# Minibinder design against 2-amino-4-hydroxy-6-hydroxymethyldihydropteridine pyrophosphokinase

The target is 2-amino-4-hydroxy-6-hydroxymethyldihydropteridine pyrophosphokinase from Sutterellaceae.

Target sequence: MAHETEAVIGLGANLGNPEEALGEALRRLDKVPGVRVERVSSLYRTAPIDATGPDYTNAAAVLAVTIPAKDLLHAMQKIELDLGRVRPAGVHNAPRTIDLDIELFGDSPIDEPPELVVPHPRMHERRFVLEPLHEIRPDAVIPGLGPAVRFLTLVQDQRLDKISDFHWKGA

Starting binder sequence: MSRERRRRLRRLLALGRRIGRRIDPEGNAAVVAEMRRRFYERVRGDMSKAEKYDLFKDIKREVIAELRAAAR

Predicted starting complex, target first:
């Protein structure tokens, strides 16, 4: 029997239809051999770093994986590249970013910089990571730092709005 | 400046067309190699782990934006 590891990923997009882009990302991840999407948060809106840019839409997901973290990272990078290079019809001047990040991978730290660093080195500072995570894993622990909920209490000044349930599976 | 930008754009266009024709790990290798090349060009020894992660994320966004702008 292959051992399943619980991974938590963060998803973000500011494309013309972010829910569609994030849903497609999850549907593609669910088809990766050794990867299954187990639980997905609501969609959340956060303010852009640049006040003139579009808002970001964020979510978190719990994955059951039987592949190494590096292989999961490569699958996520492929999805980012494939979806990020496409312009949606009818939206010609919007900034286009889709980000997929591994936030947690089991209870183990991983330190293979630049791109494979788990827990994500900024997750404890970011409400747009911590709030969706709390929704789907309220008892999550960040290896080396402690309960994620402790950090969520420290970032309440960051603007974040829950938009809607996330119906990622399509019709 | 403008000539160098056009040359870089043409190179990324070729990478983008290969990726667009075929979705496989080999099709992504040149793009990821370019991301890593830019990272090692810009990274400093005094950067923290989080700063290195941020730098790589910025580079990834930069490269993807160039691929998107170059696609026709």
């Amino acid at each position: 029997m292959a051992h399943e590891t619980e991974a938590v990923i963060g998803l973000g997009a500011n494309l013309g239809n972010p829910e569609e882009a994030l849903g497609e990302a999850l549907r593609r991840l669910d088809k990766v051999p050794g990867v299954r999407v187990e639980r997905v948060s609501s969609l959340y809106r956060t303010a852009p770093i640049d006040a003139t840019g579009p808002d970001y839409t964020n979510a978190a997901a719990v994955l059951a994986v039987t592949i190494p973290a590096k292989d999961l990272l490569h699958a996520m990078q492929k999805i980012e590249l494939d979806l990020g290079r496409v312009r949606p019809a009818g939206v010609h001047n919007a900034p286009r970013t889709i980000d997929l990040d591994i936030e947690l991978f089991g209870d183990s730290p991983i330190d293979e910089p630049p791109e494979l660093v788990v827990p994500h080195p900024r997750m404890h500072e970011r409400r747009f990571v911590l709030e969706p995570l709390h929704e789907i894993r309220p008892d999550a622990v960040i290896p080396g730092l402690g309960p994620a909920v402790r950090f969520l209490t420290l970032v309440q000044d960051q603007r974040l709005d829950k938009i809607s349930d996330f119906h990622w599976k399509g019709a | 400046m403008s000539r160098e930008r056009r040359r870089r754009l043409r190179r990324l266009l070729a990478l983008g067309r290969r990726i667009g024709r075929r979705i496989d790990p080999e099709g992504n290798a040149a793009v990821v190699a370019e991301m890593r090349r830019r990272f090692y060009e810009r990274v400093r020894g005094d950067m923290s782990k989080a700063e290195k992660y941020d730098l790589f994320k910025d580079i990834k966004r930069e490269v993807i934006a160039e691929l998107r702008a170059a696609a026709r």

All structures, and the effects of all replacements, are computed predictions rather than measurements.

## Variant 1

Lys49Leu with Arg68Lys is expected to reduce affinity, so the starting binder remains the parent sequence. Both sit in helix 3. Leu49 still lies against target Asp111 but cannot form lysine's salt bridge. Lys68 keeps the hydrogen bonds to the target's Gly84 and Arg96 backbone, yet loses arginine's packing against Arg85, Arg87 and Arg96.

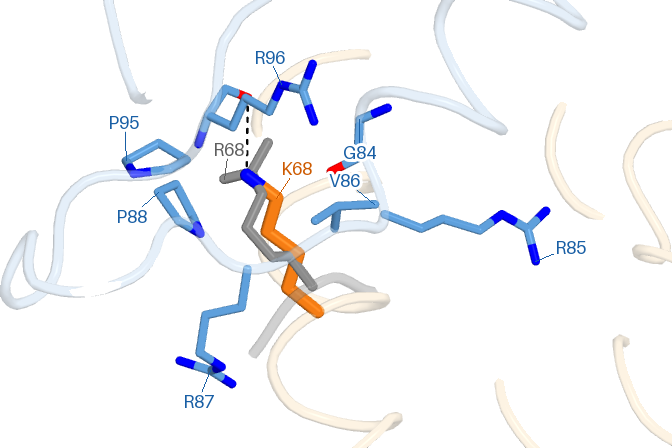
Arg68Lys near target Gly84, Arg87 and Arg96, with the old side chain gray, the new one orange and target residues blue. The close-ups each come from a single predicted structure, whose polar contacts are dashed; some don't hold up in repeat predictions, and the text doesn't count them.

## Variant 2

With Asn28Leu, Met35Tyr and Ala70Leu, predicted affinity increases, and all three enter the parent sequence. In helix 2, Leu28 exchanges target Leu81 for His74, Gln77 and Lys78, whose nonpolar portions plausibly suit leucine. Tyr35 only grazes target Leu81, where methionine packs, and position 70 stays off the interface. The binder's Gly20 backbone also gains a hydrogen bond to target Arg85.

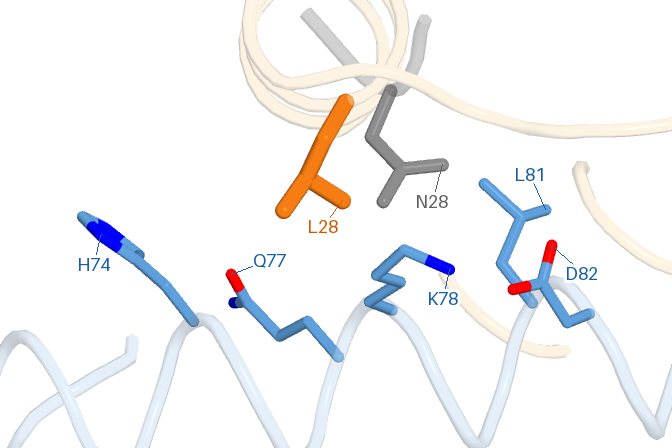
Asn28Leu beside target His74, Gln77, Lys78 and Leu81.

## Variant 3

Ala50Ile and Leu67Tyr sharply lower predicted affinity and are dropped. In helix 3, Tyr67 rests more fully than leucine on target Leu81 and Arg85. Ile50, however, keeps target Arg122 while losing Pro121, and binder Asp54 loses a salt bridge to target Arg126. A branched side chain may fit this target loop poorly.

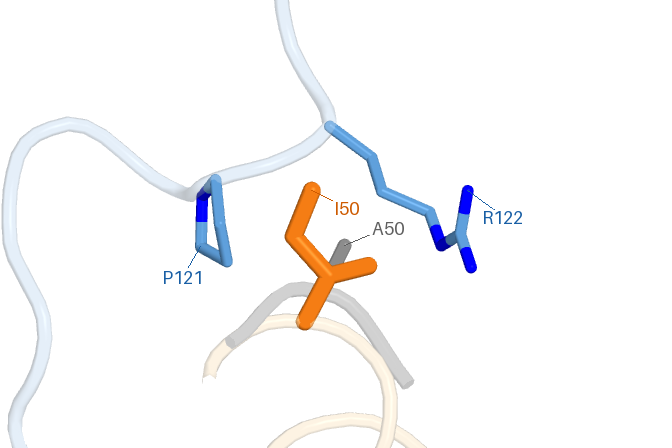
Ala50Ile beside target Pro121 and Arg122.

## Variant 4

Tyr40Glu and Lys49Thr are expected to enhance affinity and are carried forward. Position 40, in helix 2, gives up a marginal contact with target Pro114. Thr49 stays against target Val117 without the salt bridge to Asp111, which suggests that this charge pair is dispensable. The contacts do not explain the gain.

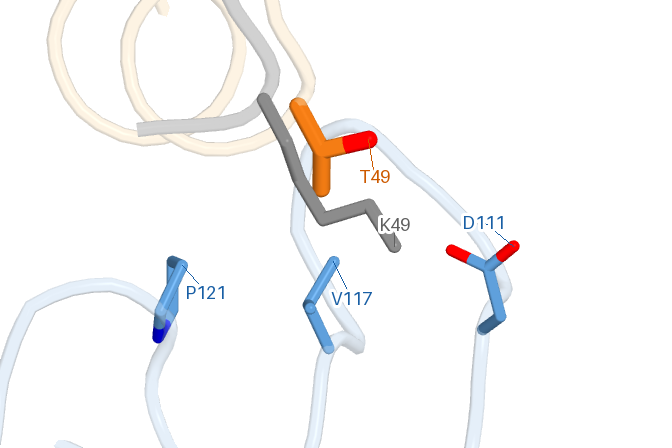
Lys49Thr near target Asp111, Val117 and Pro121.

## Variant 5

After Val31Gly and Arg61Thr, predicted affinity decreases, and the parent sequence stands. Gly31 loses target Leu81 and may loosen helix 2. In helix 3, Arg61 hydrogen-bonds to target Tyr56, lies against Thr97 and pairs with Asp99, whereas short, neutral threonine scarcely reaches these strands.

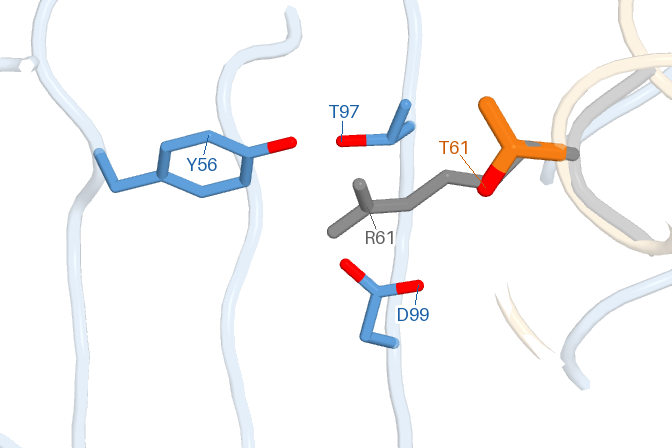
Arg61Thr near target Tyr56, Thr97 and Asp99.

## Variant 6

Phe39Trp, Tyr53Phe and Arg72Tyr together are expected to reduce affinity and are not kept. Trp39 retains target Pro114, and Tyr72 removes a positive charge near target Arg87. Phe53 preserves its packing against target Val117, His120 and Pro121 and adds Glu115, but lacks the hydroxyl that bonds to Asp101. That loss is a likely cause, though it is not isolated.

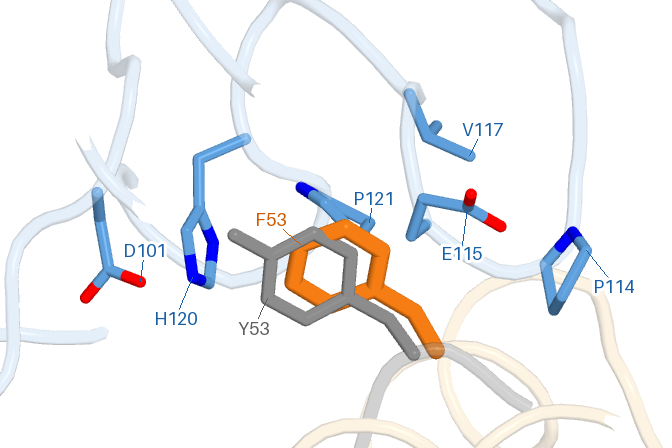
Tyr53Phe among target Asp101, Val117, His120 and Pro121.

## Variant 7

Gly20Ala with Val31Ala increases predicted affinity, giving a new parent sequence. Both alanines touch the target only lightly. The backbone hydrogen bond to target Arg85 passes from loop position 20 to Ile19 in helix 1. Ile19 also meets target Leu81 as position 31 withdraws from it, and binder Ile23 gains target Lys78, so the benefit may be indirect.

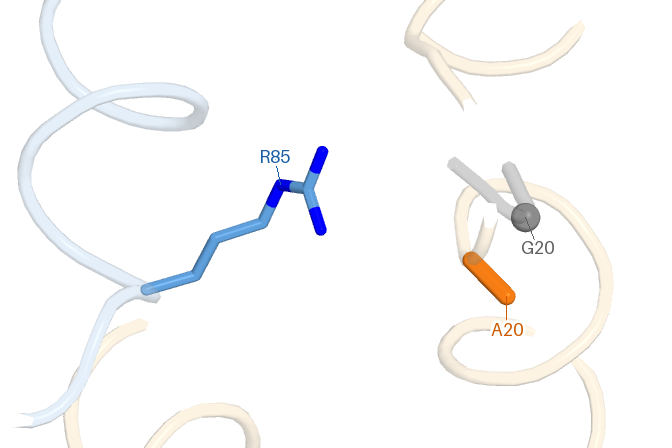
Gly20Ala beside target Arg85.

## Variant 8

Phe39Val and Lys60His are expected to reduce affinity greatly and are discarded. The smaller Val39 no longer reaches target Pro114 from helix 2, and the mostly neutral His60 loses the salt bridge from helix 3 to target Glu80. The binder also shifts on the target, suggesting that one or both contacts help position it.

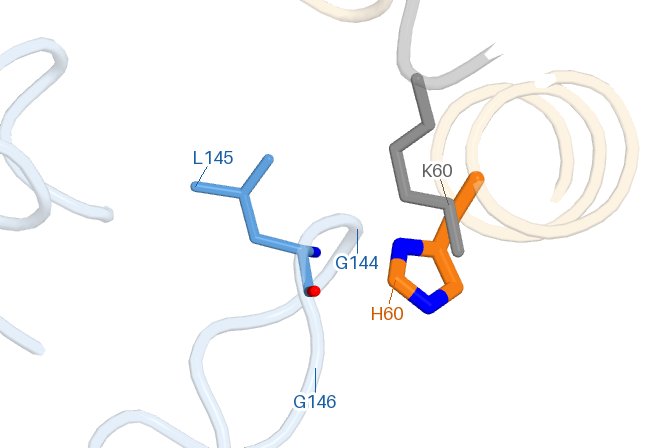
Lys60His, with the old binder laid onto the new pose, near target Gly144, Leu145 and Gly146.

## Variant 9

With Leu28Val, Leu67Glu and Ala71Gly, predicted affinity decreases, leaving the parent sequence unchanged. The shorter Val28 trades target His74 and Gln77 for Leu81, while position 71 remains peripheral. Glu67 forms a salt bridge with target Arg85, but binder Ile19 loses its backbone bond to that arginine. The new charge pair apparently cannot offset the losses.

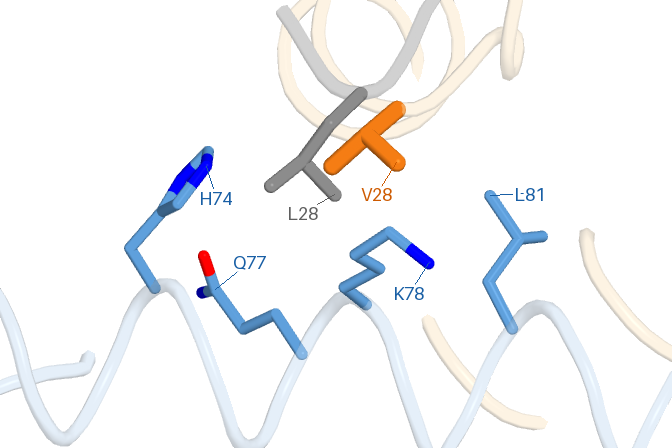
Leu28Val near target His74, Gln77, Lys78 and Leu81.

## Variant 10

Leu28Tyr and Ala69Tyr bring a large decrease in predicted affinity, and neither is retained. Tyr28 keeps leucine's packing and adds hydrogen bonds to target Gln77 and the His74 backbone. However, position 69 loses its backbone bond to target Arg87, and binder Ile23 leaves target Lys78, Leu81 and Asp82. The added bulk may displace the loop carrying Ile23.

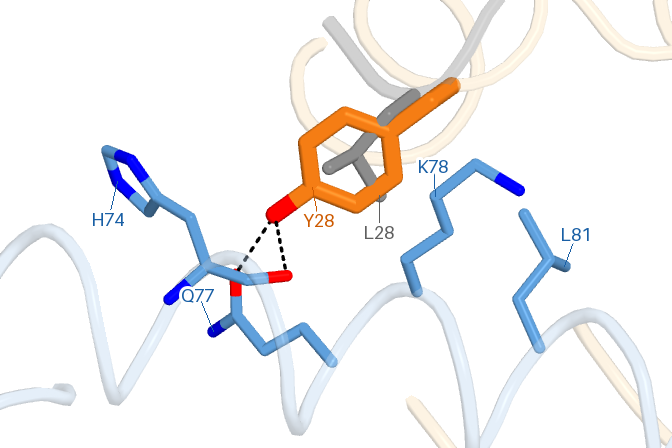
Leu28Tyr beside target His74, Gln77 and Lys78.

## Variant 11

Ile19Leu with Phe56Trp is expected to reduce affinity, so the parent sequence stays. Position 19 still contacts target Leu81 and Arg85, and position 56, in helix 3, still meets target Pro114 and Glu115. Binder Arg72 approaches the like-charged target Arg87, but otherwise the contacts offer little explanation.

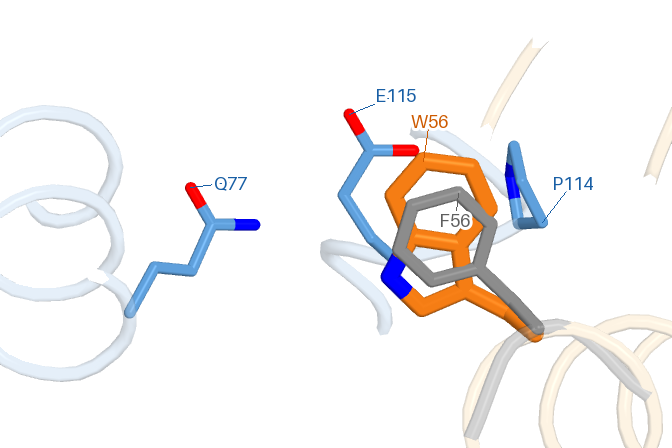
Phe56Trp near target Gln77, Pro114 and Glu115.

## Variant 12

Phe39Tyr and Arg68Pro lower predicted affinity and are set aside. Tyr39 keeps a ring against target Pro114. Pro68 loses all of arginine's hydrogen bonds and packing at target residues Gly84 through Arg87 and at Arg96. Lacking a backbone amide hydrogen, proline may also disturb the end of helix 3.

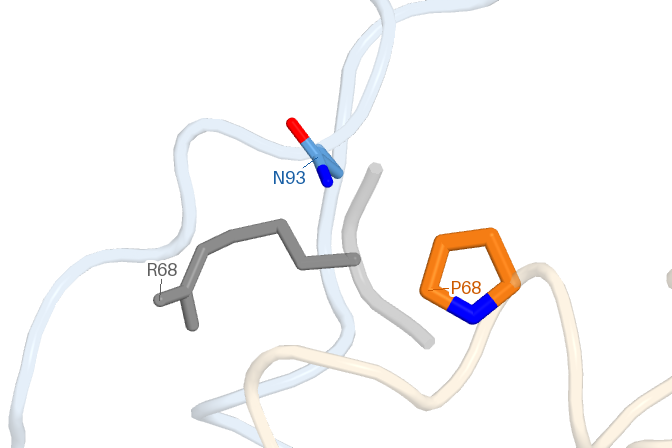
Arg68Pro, with the old binder laid onto the new pose, near target Asn93.

## Variant 13

For Lys57Tyr with Arg68Phe, predicted affinity decreases, and the parent sequence is retained. Tyr57 contacts target Glu115 in place of Asp99 and gives up the salt bridge to Asp101. Phe68 rests on target Gly84 and Arg85, but its ring cannot replace the hydrogen bonds that arginine donates to the target backbone.

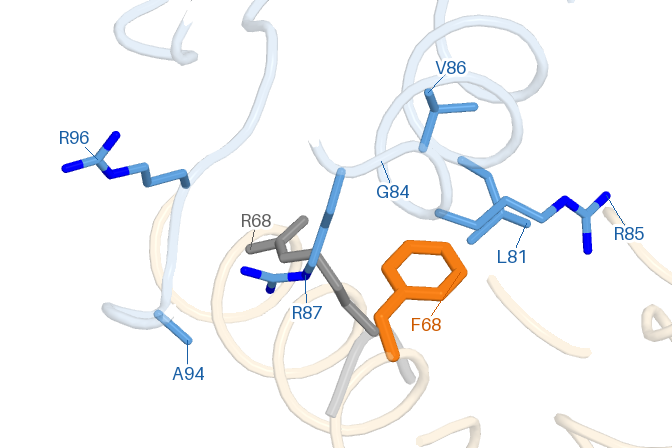
Arg68Phe near target Gly84, Arg85, Arg87 and Arg96.

## Variant 14

Leu28Thr and Ala71Trp are expected to reduce affinity and are not carried forward. The smaller, more polar Thr28 keeps target Lys78 but loses His74 and Gln77, while Trp71, in the binder's tail, finds no lasting partner. Binder Ile19 also loses its hydrogen bond to target Arg85, and binder Ile23 parts from target Leu81 and Arg85.

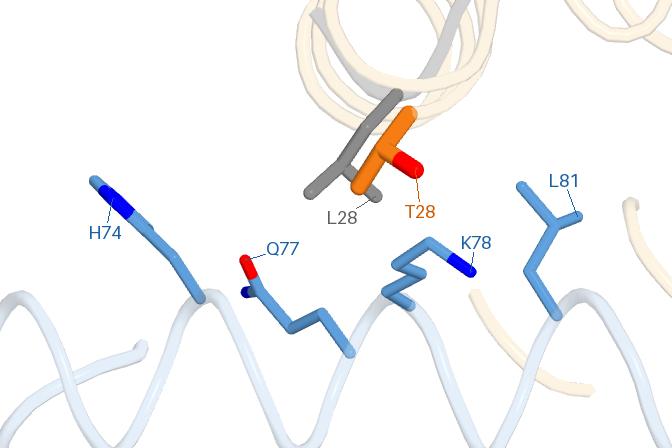
Leu28Thr near target His74, Gln77 and Lys78.

## Variant 15

With Leu28Trp, Arg36Pro and Thr49Ser, predicted affinity falls steeply, and the variant is dropped. Pro36 removes a salt bridge to target Glu115 and probably distorts helix 2. Trp28 exchanges target His74 for Leu81, and Ser49 leaves target Val117 for Pro113 and a hydrogen bond to Asp111. Binder Ile19 and Ile23 also lose contacts, so several causes are possible.

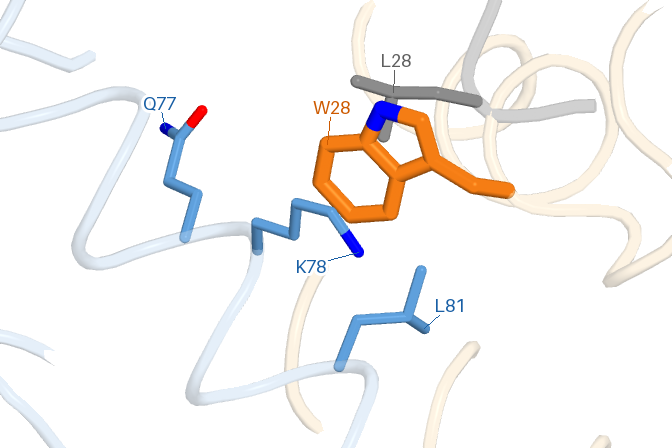
Leu28Trp, with the old binder laid onto the new pose, near target Gln77, Lys78 and Leu81.

## Variant 16

Ile19Trp and Thr49Phe are expected to reduce affinity substantially, and neither is adopted. Trp19 loses both the packing on target Leu81 and Arg85 and the backbone bond to Arg85. Phe49 contacts target Asp111 instead of Val117. Either site may lack room for a large ring.

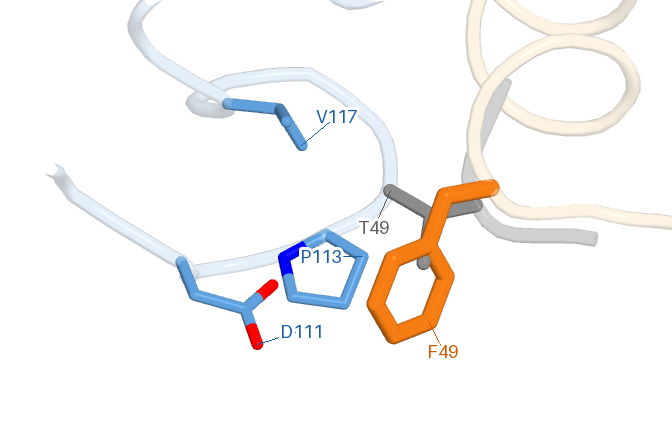
Thr49Phe near target Asp111, Pro113 and Val117.

## Final design

The best design is variant 7, with far higher predicted affinity than the starting binder. It carries Gly20Ala, Asn28Leu, Val31Ala, Met35Tyr, Tyr40Glu, Lys49Thr and Ala70Leu.

Final sequence: MSRERRRRLRRLLALGRRIARRIDPEGLAAAVAEYRRRFEERVRGDMSTAEKYDLFKDIKREVIAELRALAR

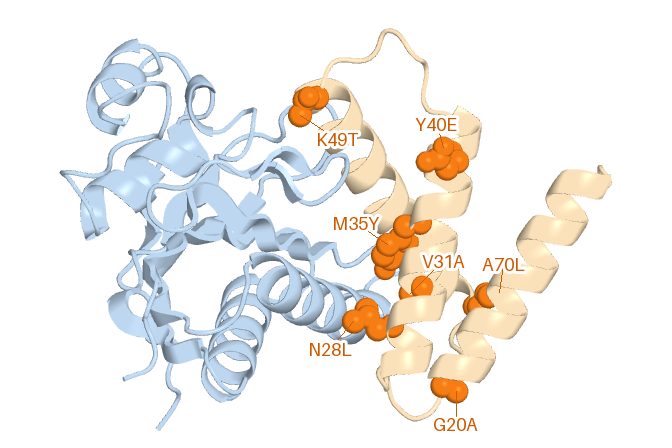
The final complex, with the target pale blue, the binder pale orange and side chains that differ from the start as orange spheres.

## What the target wants from a binder

Replacements are always tested in combination, so preferences at single positions are inferences. Along the target helix spanning His74 to Arg85, the predictions favor medium-sized aliphatic side chains: binder Ile19, Ile23, Leu28 and Ile64. Variants with valine, threonine, tyrosine or tryptophan at position 28 all fare worse than their leucine parent.

The target's acidic residues are best met by basic ones. In the modelled interface, binder Arg36, Lys57, Lys60 and Arg61 pair with target Glu115, Asp101, Glu80 and Asp99, respectively, while binder Asp54 pairs with target Arg122. The predictions also favor binder Phe39 and Phe56 against target Pro114, the Tyr53 hydroxyl on target Asp101, and Arg68 bonding to the target backbone at Gly84 and Arg96.

The predictions disfavor bulky replacements for binder Thr49 and Ala50, proline or glycine within the contacting helices, and new contacts that come at the expense of those made by binder Ile19 and Ile23.